The target was a stress-response A/B barrel domain-containing protein from Mycosphaerellales.

Target sequence: MPIQRSTCFKLKSPEDAQNMIDAYKTVEQTQQRVSVPLQRAETDSRTYTESEHSTQDGKPYILSVRAHRTLDDPRSQGYNFIANTTFANMEDVKYYDEHCEAHQKLKVFAKDKVAGPPLVLHVET

Starting nanobody, numbered sequentially along the chain: EVQLVESGGGLVQPGGSLRLSCAASGFTFSSFGAIHWVRRAPGKGEELVARIWVLTGVTYYADSVKGRFTISADISKNTAYLQMNSLRVEDTAVYYCARIELPPGFTPRLRYTVHWGQGTLVTVSS

Predicted complex (target, then binder):
Amino acid sequence: MPIQRSTCFKLKSPEDAQNMIDAYKTVEQTQQRVSVPLQRAETDSRTYTESEHSTQDGKPYILSVRAHRTLDDPRSQGYNFIANTTFANMEDVKYYDEHCEAHQKLKVFAKDKVAGPPLVLHVET
Amino acid sequence: EVQLVESGGGLVQPGGSLRLSCAASGFTFSSFGAIHWVRRAPGKGEELVARIWVLTGVTYYADSVKGRFTISADISKNTAYLQMNSLRVEDTAVYYCARIELPPGFTPRLRYTVHWGQGTLVTVSS
């Protein structure tokens, strides 16, 4: 059963909404699931092992990403931005939260733009 | 020159504790990235034990160590830690610290660089 996730933010400045929308578009464009997140090659003790993990081995796994500024409503309790992401299952939600590099980059980008933790809701559809 | 140096391994009895350290030099953990602990037991492949995304604090643990191991990072000391409690014989392995670094900013293509330490031996034996 697909899982729809709503992530609601309290943006510190409403003008940051477009930057957040663009960041979620980048998440949609760069998200991928890899089978083997980290491998160690045999190494000489005098050198660092450097590997470039390209997107060629990963596969997109997020079914849709939509992000919007909200309309004004006094019942919104300060939430002024919402991202809606759709996943095939809870395993993919767990990947998004624990392993997804695109999601981690989003969190770093958003850190100074949000006033506290997001509200995160999941529904089965 | 970028270096990761693990320390804190040794011999410990079952039920005991050890704290591993992974000190970085030649770069700072302030870059966007993650620190991993990977272990290789005799006769077995590599297992990702734990990871921490340094700037967000998001962690991952293998099911085999959940509730017993805690990963942490101290950005001001350029060091990551693995606190290992309730150690078992099957935790015996060489433990490697590995760092991934993601490129700064948002880009349309995701790639990363991985740096590995040389490992520290943990032996759990009575």

All structures and binding effects described here were computed, and none was measured.

The first variant made the substitution V114K in the binder's CDR3, where Val114 rested against target Leu38. According to the prediction, it held the target less well than the starting design, which remained the reference, meaning the best design so far. The variant could not be placed on the target with confidence. A charged lysine was probably a poor match for the nonpolar surface around Leu38.

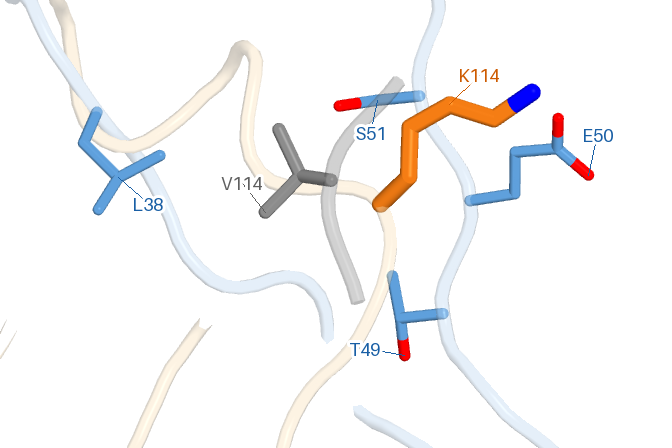
V114K overlaid on the reference pose, with the old side chain in gray, the new one in orange and target Leu38, Thr49, Glu50 and Ser51 in blue. Dashes in these pictures mark polar contacts in a single prediction; a bond that most other predictions lack is treated as absent in the text.

R51H changed a CDR2 arginine that lay against target His99 and hydrogen-bonded to it and to the backbone of target Glu98. In this variant the modelled interaction was weakened. No reliable pose emerged, though the shorter, rigid histidine may have fitted this polar site poorly.

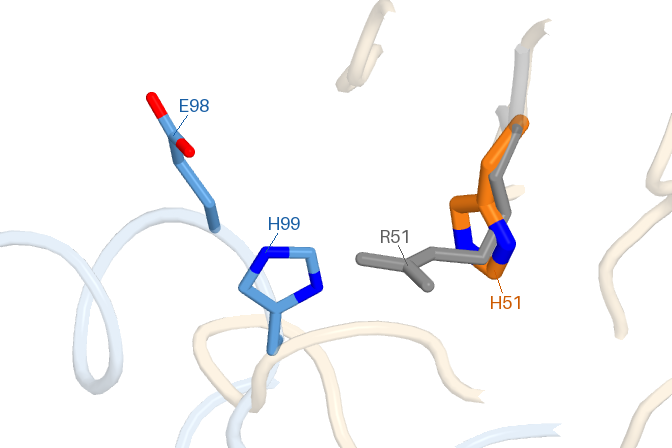
R51H overlaid on the reference pose, beside target Glu98 and His99.

P108Q replaced a CDR3 proline that only grazed target Gln29 and Thr30. Its predicted effect on binding was essentially null, and it was not kept. Gln108 likewise just brushed Thr30, suggesting that this position contributed little to the interface.

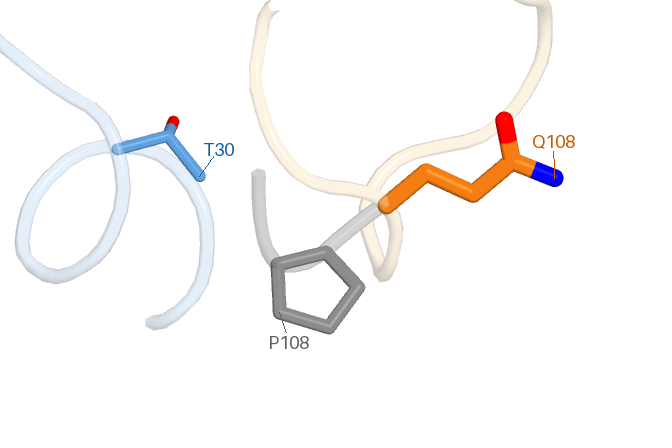
P108Q beside target Thr30.

F32L+H115N altered Phe32 in CDR1, which contacted target Lys105 and Val108, and His115 in CDR3, which leaned on target Tyr48. The pair made for a roughly unchanged binder in the prediction and was set aside. Asn115 still met Tyr48, while Leu32 retained only Lys105. Binder Leu55 also lost target Val108, and binder Phe106 lost target Ala23 and Leu106, so these nonpolar contacts appeared dispensable in this setting.

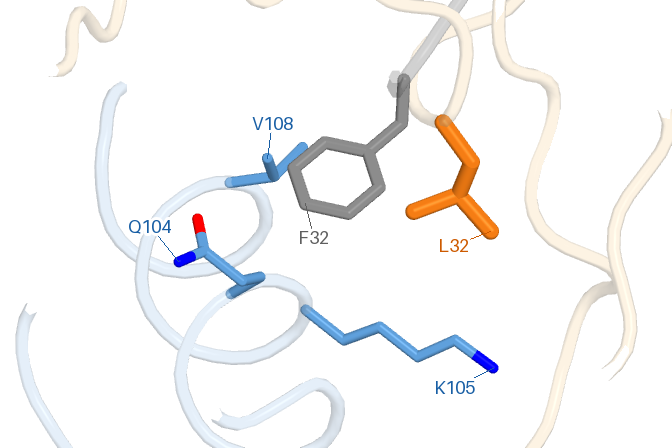
F32L with target Gln104, Lys105 and Val108.

R51A+L55K changed two CDR2 residues: Arg51, bonded to target Glu98 and His99, and Leu55, which sat against target Val108. The computed affinity came out behind the reference, and no dependable pose was found. Alanine cannot form side-chain hydrogen bonds, and lysine would bring a positive charge near a lysine-rich stretch of the target. Either could have been responsible.

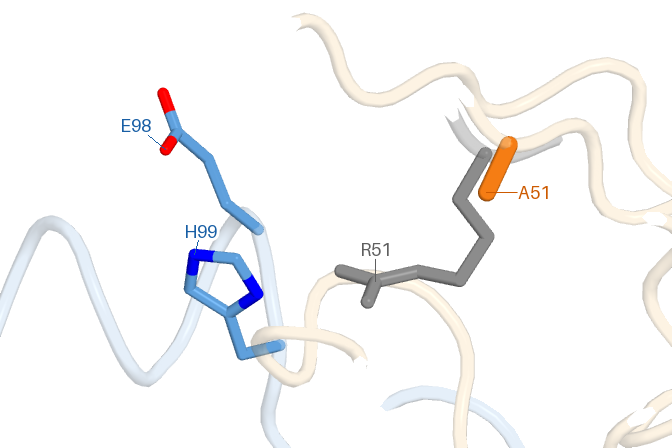
R51A overlaid on the reference pose, beside target Glu98 and His99.

Y112F removed the hydroxyl from a CDR3 tyrosine that touched target His53 and Glu101 and shared a backbone hydrogen bond with His53. The model suggested that recognition of the target was about the same, and Tyr112 stayed. Phe112 still lay against His53, without the backbone bond or the Glu101 contact. The aromatic ring may therefore have mattered more than its hydroxyl.

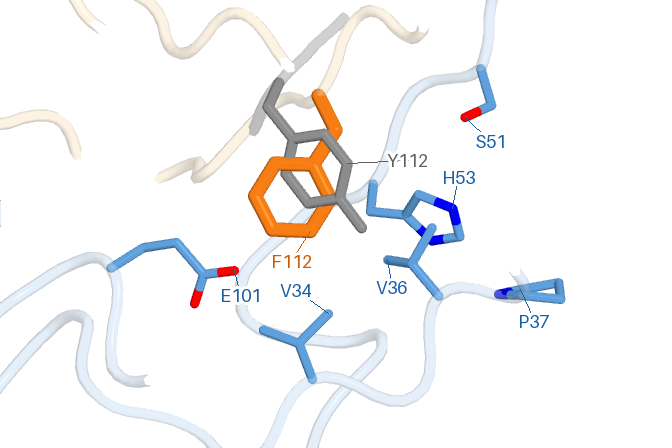
Y112F among target Val36, Pro37, His53 and Glu101.

A34K placed a lysine in CDR1, where Ala34 had no lasting contact with the target. It was predicted to make the binder better at holding the target, and this variant became the reference. Lys34 found no steady partner either, but binder Trp53 gained a hydrogen bond to the backbone of target Glu98, while binder Trp116 lost target Gln39. The benefit may have been indirect, through a small adjustment of neighboring loops or a longer-range attraction to acidic target residues.

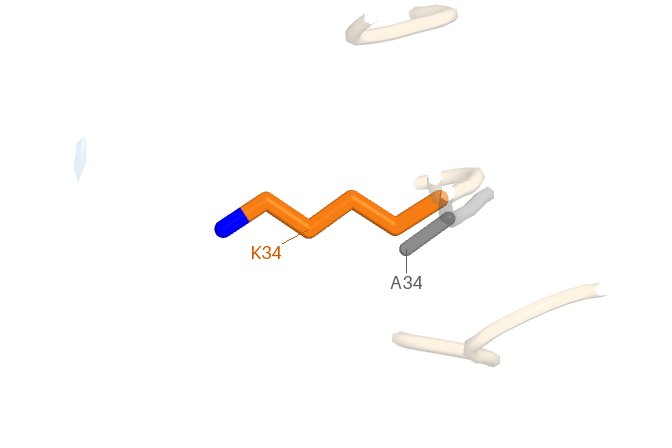
A34K, with no target residue close enough to be drawn.

R111K exchanged one positive CDR3 residue for another. Arg111 had formed a salt bridge with target Glu52 in the starting design, but in this reference it only skimmed target His53. The modelled interaction was preserved, and the substitution was not adopted. Lys111 settled against Glu52, and binder Lys34 gained a salt bridge with target Glu101. Charge pairs exposed to water often add little, which might explain the even result.

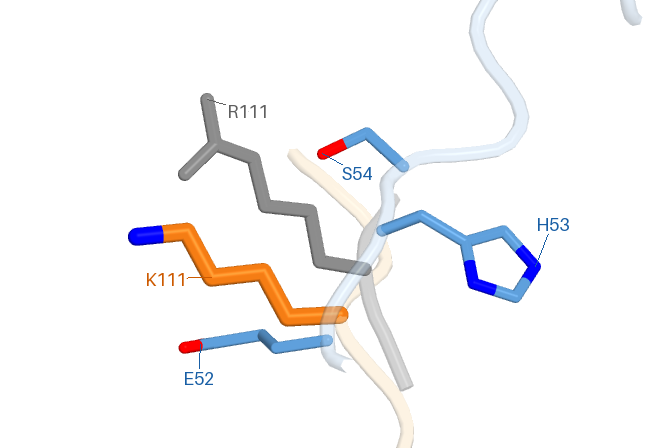
R111K with target Glu52, His53 and Ser54.

L55Y+T107A enlarged the CDR2 leucine next to target Val108 and trimmed a CDR3 threonine in faint contact with target Lys105. The computed effect on binding was unfavorable. Tyr55 reached target Lys111 as well as Val108, and Ala107 stayed marginal, but the binder shifted and its Phe32 lost contact with target Gln104. The bulkier ring may have displaced the binder, although neither substitution was tested alone.

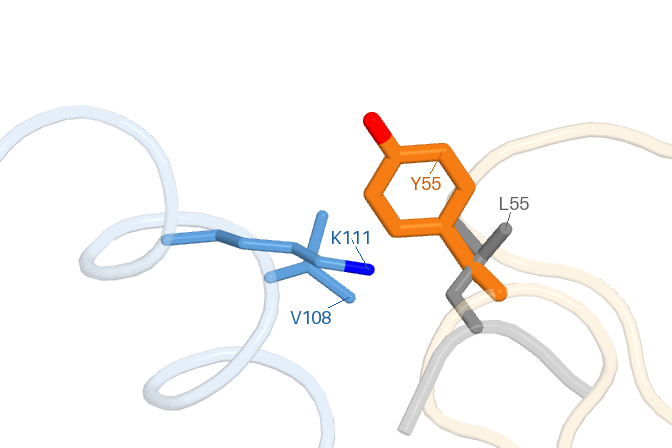
L55Y with target Val108 and Lys111.

R51N+T107S shortened the CDR2 arginine bonded to target Glu98 and His99 and removed a methyl group from the CDR3 threonine near target Lys105. The pair made for a better predicted binder and joined A34K in the reference. Asn51 only brushed His99, and Ser107 only brushed target Thr30. The gains appeared elsewhere, as binder His36, Trp53 and Tyr112 met target Val36, His99 and Pro37, respectively. A compact polar residue at position 51 may have let its neighbors settle closer. Small size alone seemed insufficient, given the histidine and alanine variants, and Ser107 could have shared the credit.

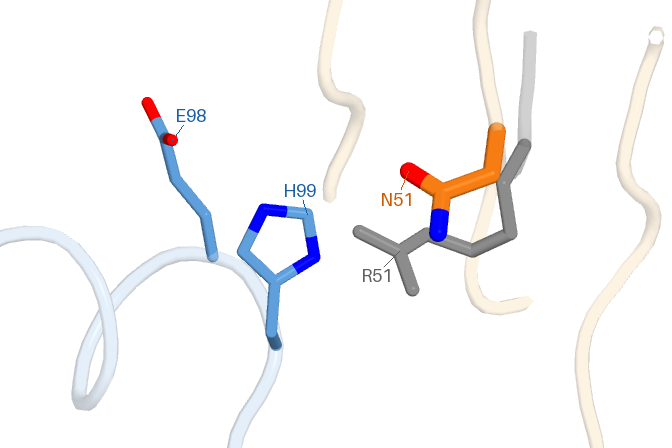
R51N with target Glu98 and His99.

G105W+T113N changed CDR3 at Gly105, whose backbone hydrogen-bonded to target Lys105, and at Thr113, which rested on target Glu50. The predicted affinity fell far behind the reference. Trp105 touched Lys105 without the hydrogen bond, Asn113 merely grazed target Ser51 and Glu52, and binder His36 lost target Val36. Glycine may have permitted a turn that tryptophan could not, or the strand-favoring threonine may have been needed to keep its segment extended.

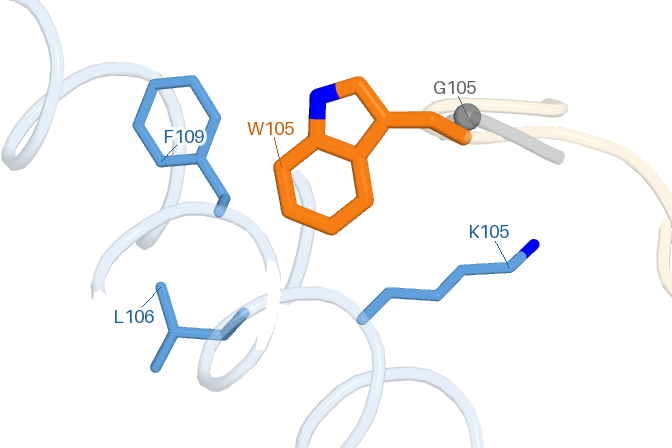
G105W with target Lys105, Leu106 and Phe109.

W53E+P108G replaced Trp53 in CDR2, which covered target His99, Glu101 and Gln104 and bonded to the Glu98 backbone, and Pro108 in CDR3, which had no stable contact. The model suggested that recognition was severely hindered, and it gave no trustworthy pose. Putting a negative charge in place of a broad ring beside target glutamates was the likelier cause, although glycine could also have loosened CDR3.

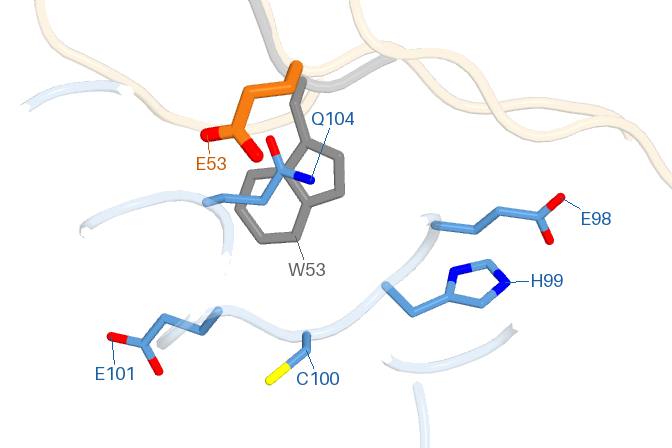
W53E overlaid on the reference pose, near target Glu98, His99, Glu101 and Gln104.

F32W+R111S enlarged the CDR1 phenylalanine seated among target Glu101, Gln104, Lys105 and Val108 and removed the CDR3 arginine, which in this reference again formed a salt bridge with target Glu52. According to the prediction, the variant was much worse at holding the target. Trp32 kept only Lys105 and Val108, while Ser111 lost the bridge and scarcely reached target His53 and Ser54. A poorly seated ring, the missing charge or both could have accounted for the drop.

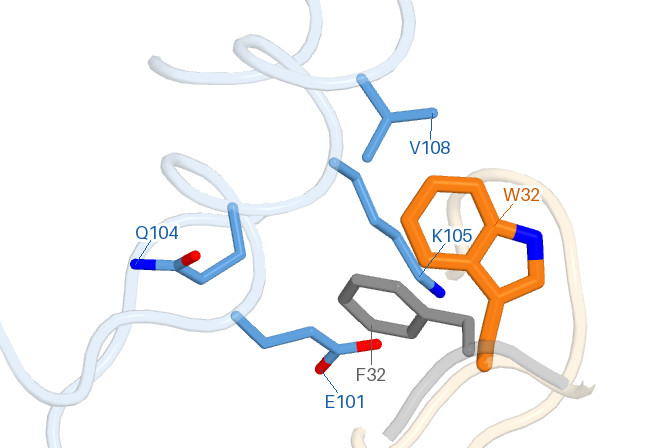
F32W with target Glu101, Gln104, Lys105 and Val108.

H115M put a flexible, nonpolar side chain in place of the CDR3 histidine beside target Tyr48. The computed interaction was largely preserved, and the reference stood. Met115 touched target Thr47 as well as Tyr48. Binder Tyr112 gained hydrogen bonds to target Ser51 and His53, and binder Val114 paired its backbone with target Thr49. The contacts did not explain why these additions brought no clear benefit.

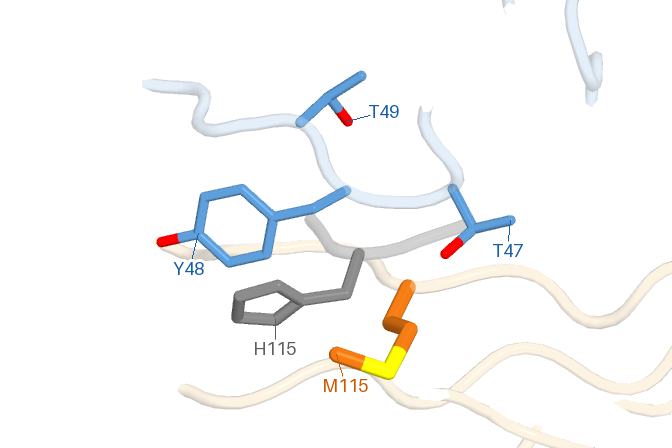
H115M with target Thr47, Tyr48 and Thr49.

P103E+R109Q altered CDR3 at Pro103, whose backbone hydrogen-bonded to target Lys105, and at Arg109, which lightly touched target Ser54 and Thr55. The predicted effect on binding was strongly unfavorable, and the complex could not be modelled reliably. Losing proline may have relaxed the loop shape presented to Lys105. Both substitutions also moved the loop's charge in the negative direction, perhaps a liability at a site with several glutamates.

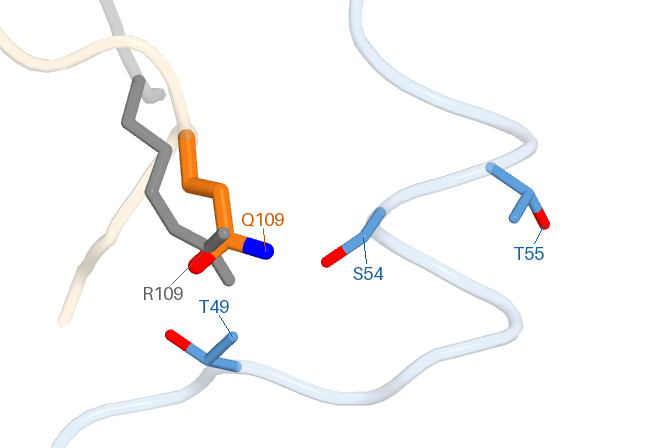
R109Q overlaid on the reference pose, near target Thr49, Ser54 and Thr55.

V114I added a carbon to the CDR3 valine, which by then made only glancing contact with target Thr49, Glu50 and Ser51. Its computed affinity came out ahead, and the variant became the reference. Ile114 fitted against target Pro37 and His53 and formed a backbone-to-backbone hydrogen bond with Ser51. Unlike the earlier lysine, isoleucine kept valine's branched, nonpolar character, and its extra reach probably filled a gap and steadied CDR3 along the target strand.

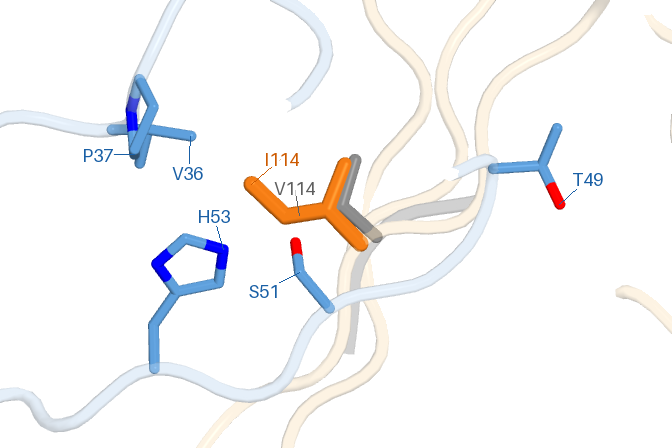
V114I with target Val36, Pro37, Thr49, Ser51 and His53.

W53N put a small, neutral amide in place of the CDR2 tryptophan that spanned target His99, Glu101 and Gln104 and bonded to the Glu98 backbone. The model suggested that this greatly hindered recognition, and no convincing pose remained. Because no charge was introduced and nothing else changed, the result pointed to a need for the large ring itself, whose packing surface asparagine could not supply.

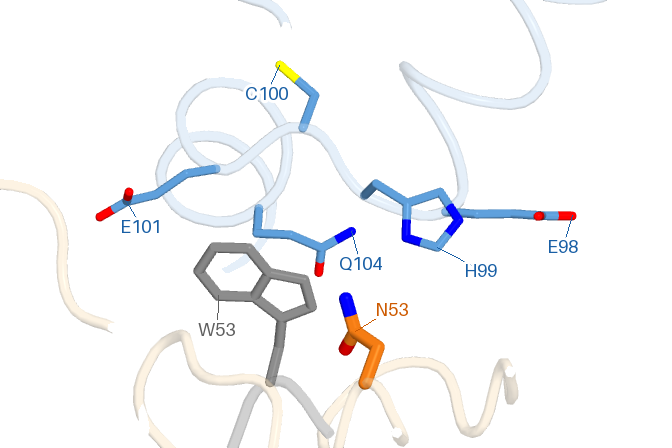
W53N overlaid on the reference pose, near target Glu98, His99, Glu101 and Gln104.

T56S removed a methyl group from the CDR2 threonine that hydrogen-bonded to target Gln104. The binder was predicted to be far worse at holding the target. Ser56 kept that bond, and binder Tyr112 even gained contact with target Val36, so the contacts did not account for the loss. Threonine's branching may have helped hold CDR2 in shape.

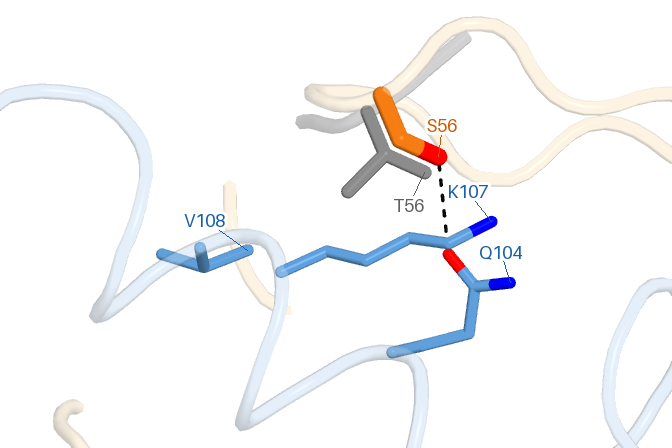
T56S with target Gln104, Lys107 and Val108.

The best design overall carried A34K+R51N+T107S+V114I. It was predicted to bind far better than the starting nanobody, and its interface was modelled with confidence.

Final sequence: EVQLVESGGGLVQPGGSLRLSCAASGFTFSSFGKIHWVRRAPGKGEELVANIWVLTGVTYYADSVKGRFTISADISKNTAYLQMNSLRVEDTAVYYCARIELPPGFSPRLRYTIHWGQGTLVTVSS

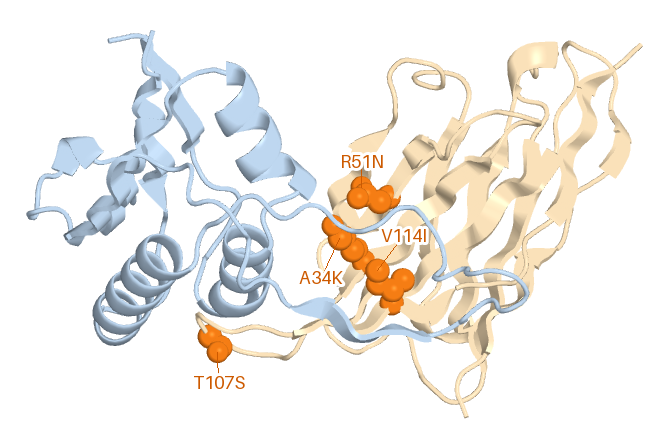
The whole final complex, with the target in pale blue, the binder in pale orange and the side chains changed by A34K+R51N+T107S+V114I as orange spheres.

Taken together, the predictions favored a binder that engaged the target's helical face, its strand and the adjoining loop at once. On the helical face, from target Glu98 to Val108, they favored a large aromatic ring at binder position 53 and threonine over serine at 56, both supported by single substitutions. Binder Phe32 and Leu55 supplied nonpolar packing there, while the backbones of Pro103 and Gly105 held target Lys105. Lysine was preferred to alanine at binder position 34 despite lacking a steady partner, and Asn51 was favored in combination with Ser107.

Along target residues 49 to 55, the predictions favored an extended CDR3 paired backbone to backbone, with a branched, nonpolar isoleucine at binder position 114. Either positive residue served at 111, as did either tested aromatic at 112, and positions 108 and 115 tolerated some change. In the final model, binder His36 and Ile100 and framework residues Val38, Glu46, Leu48, Tyr96 and Trp116 covered the target loop from Val36 to Arg40.

The predictions disfavored small polar side chains at binder position 53, serine at 56, histidine at 51 and lysine at 114. Larger rings at 32 and 55, and the loss of Pro103, Gly105, Thr113 or the positive charge at 111, also looked best avoided, although each was tested only alongside another substitution.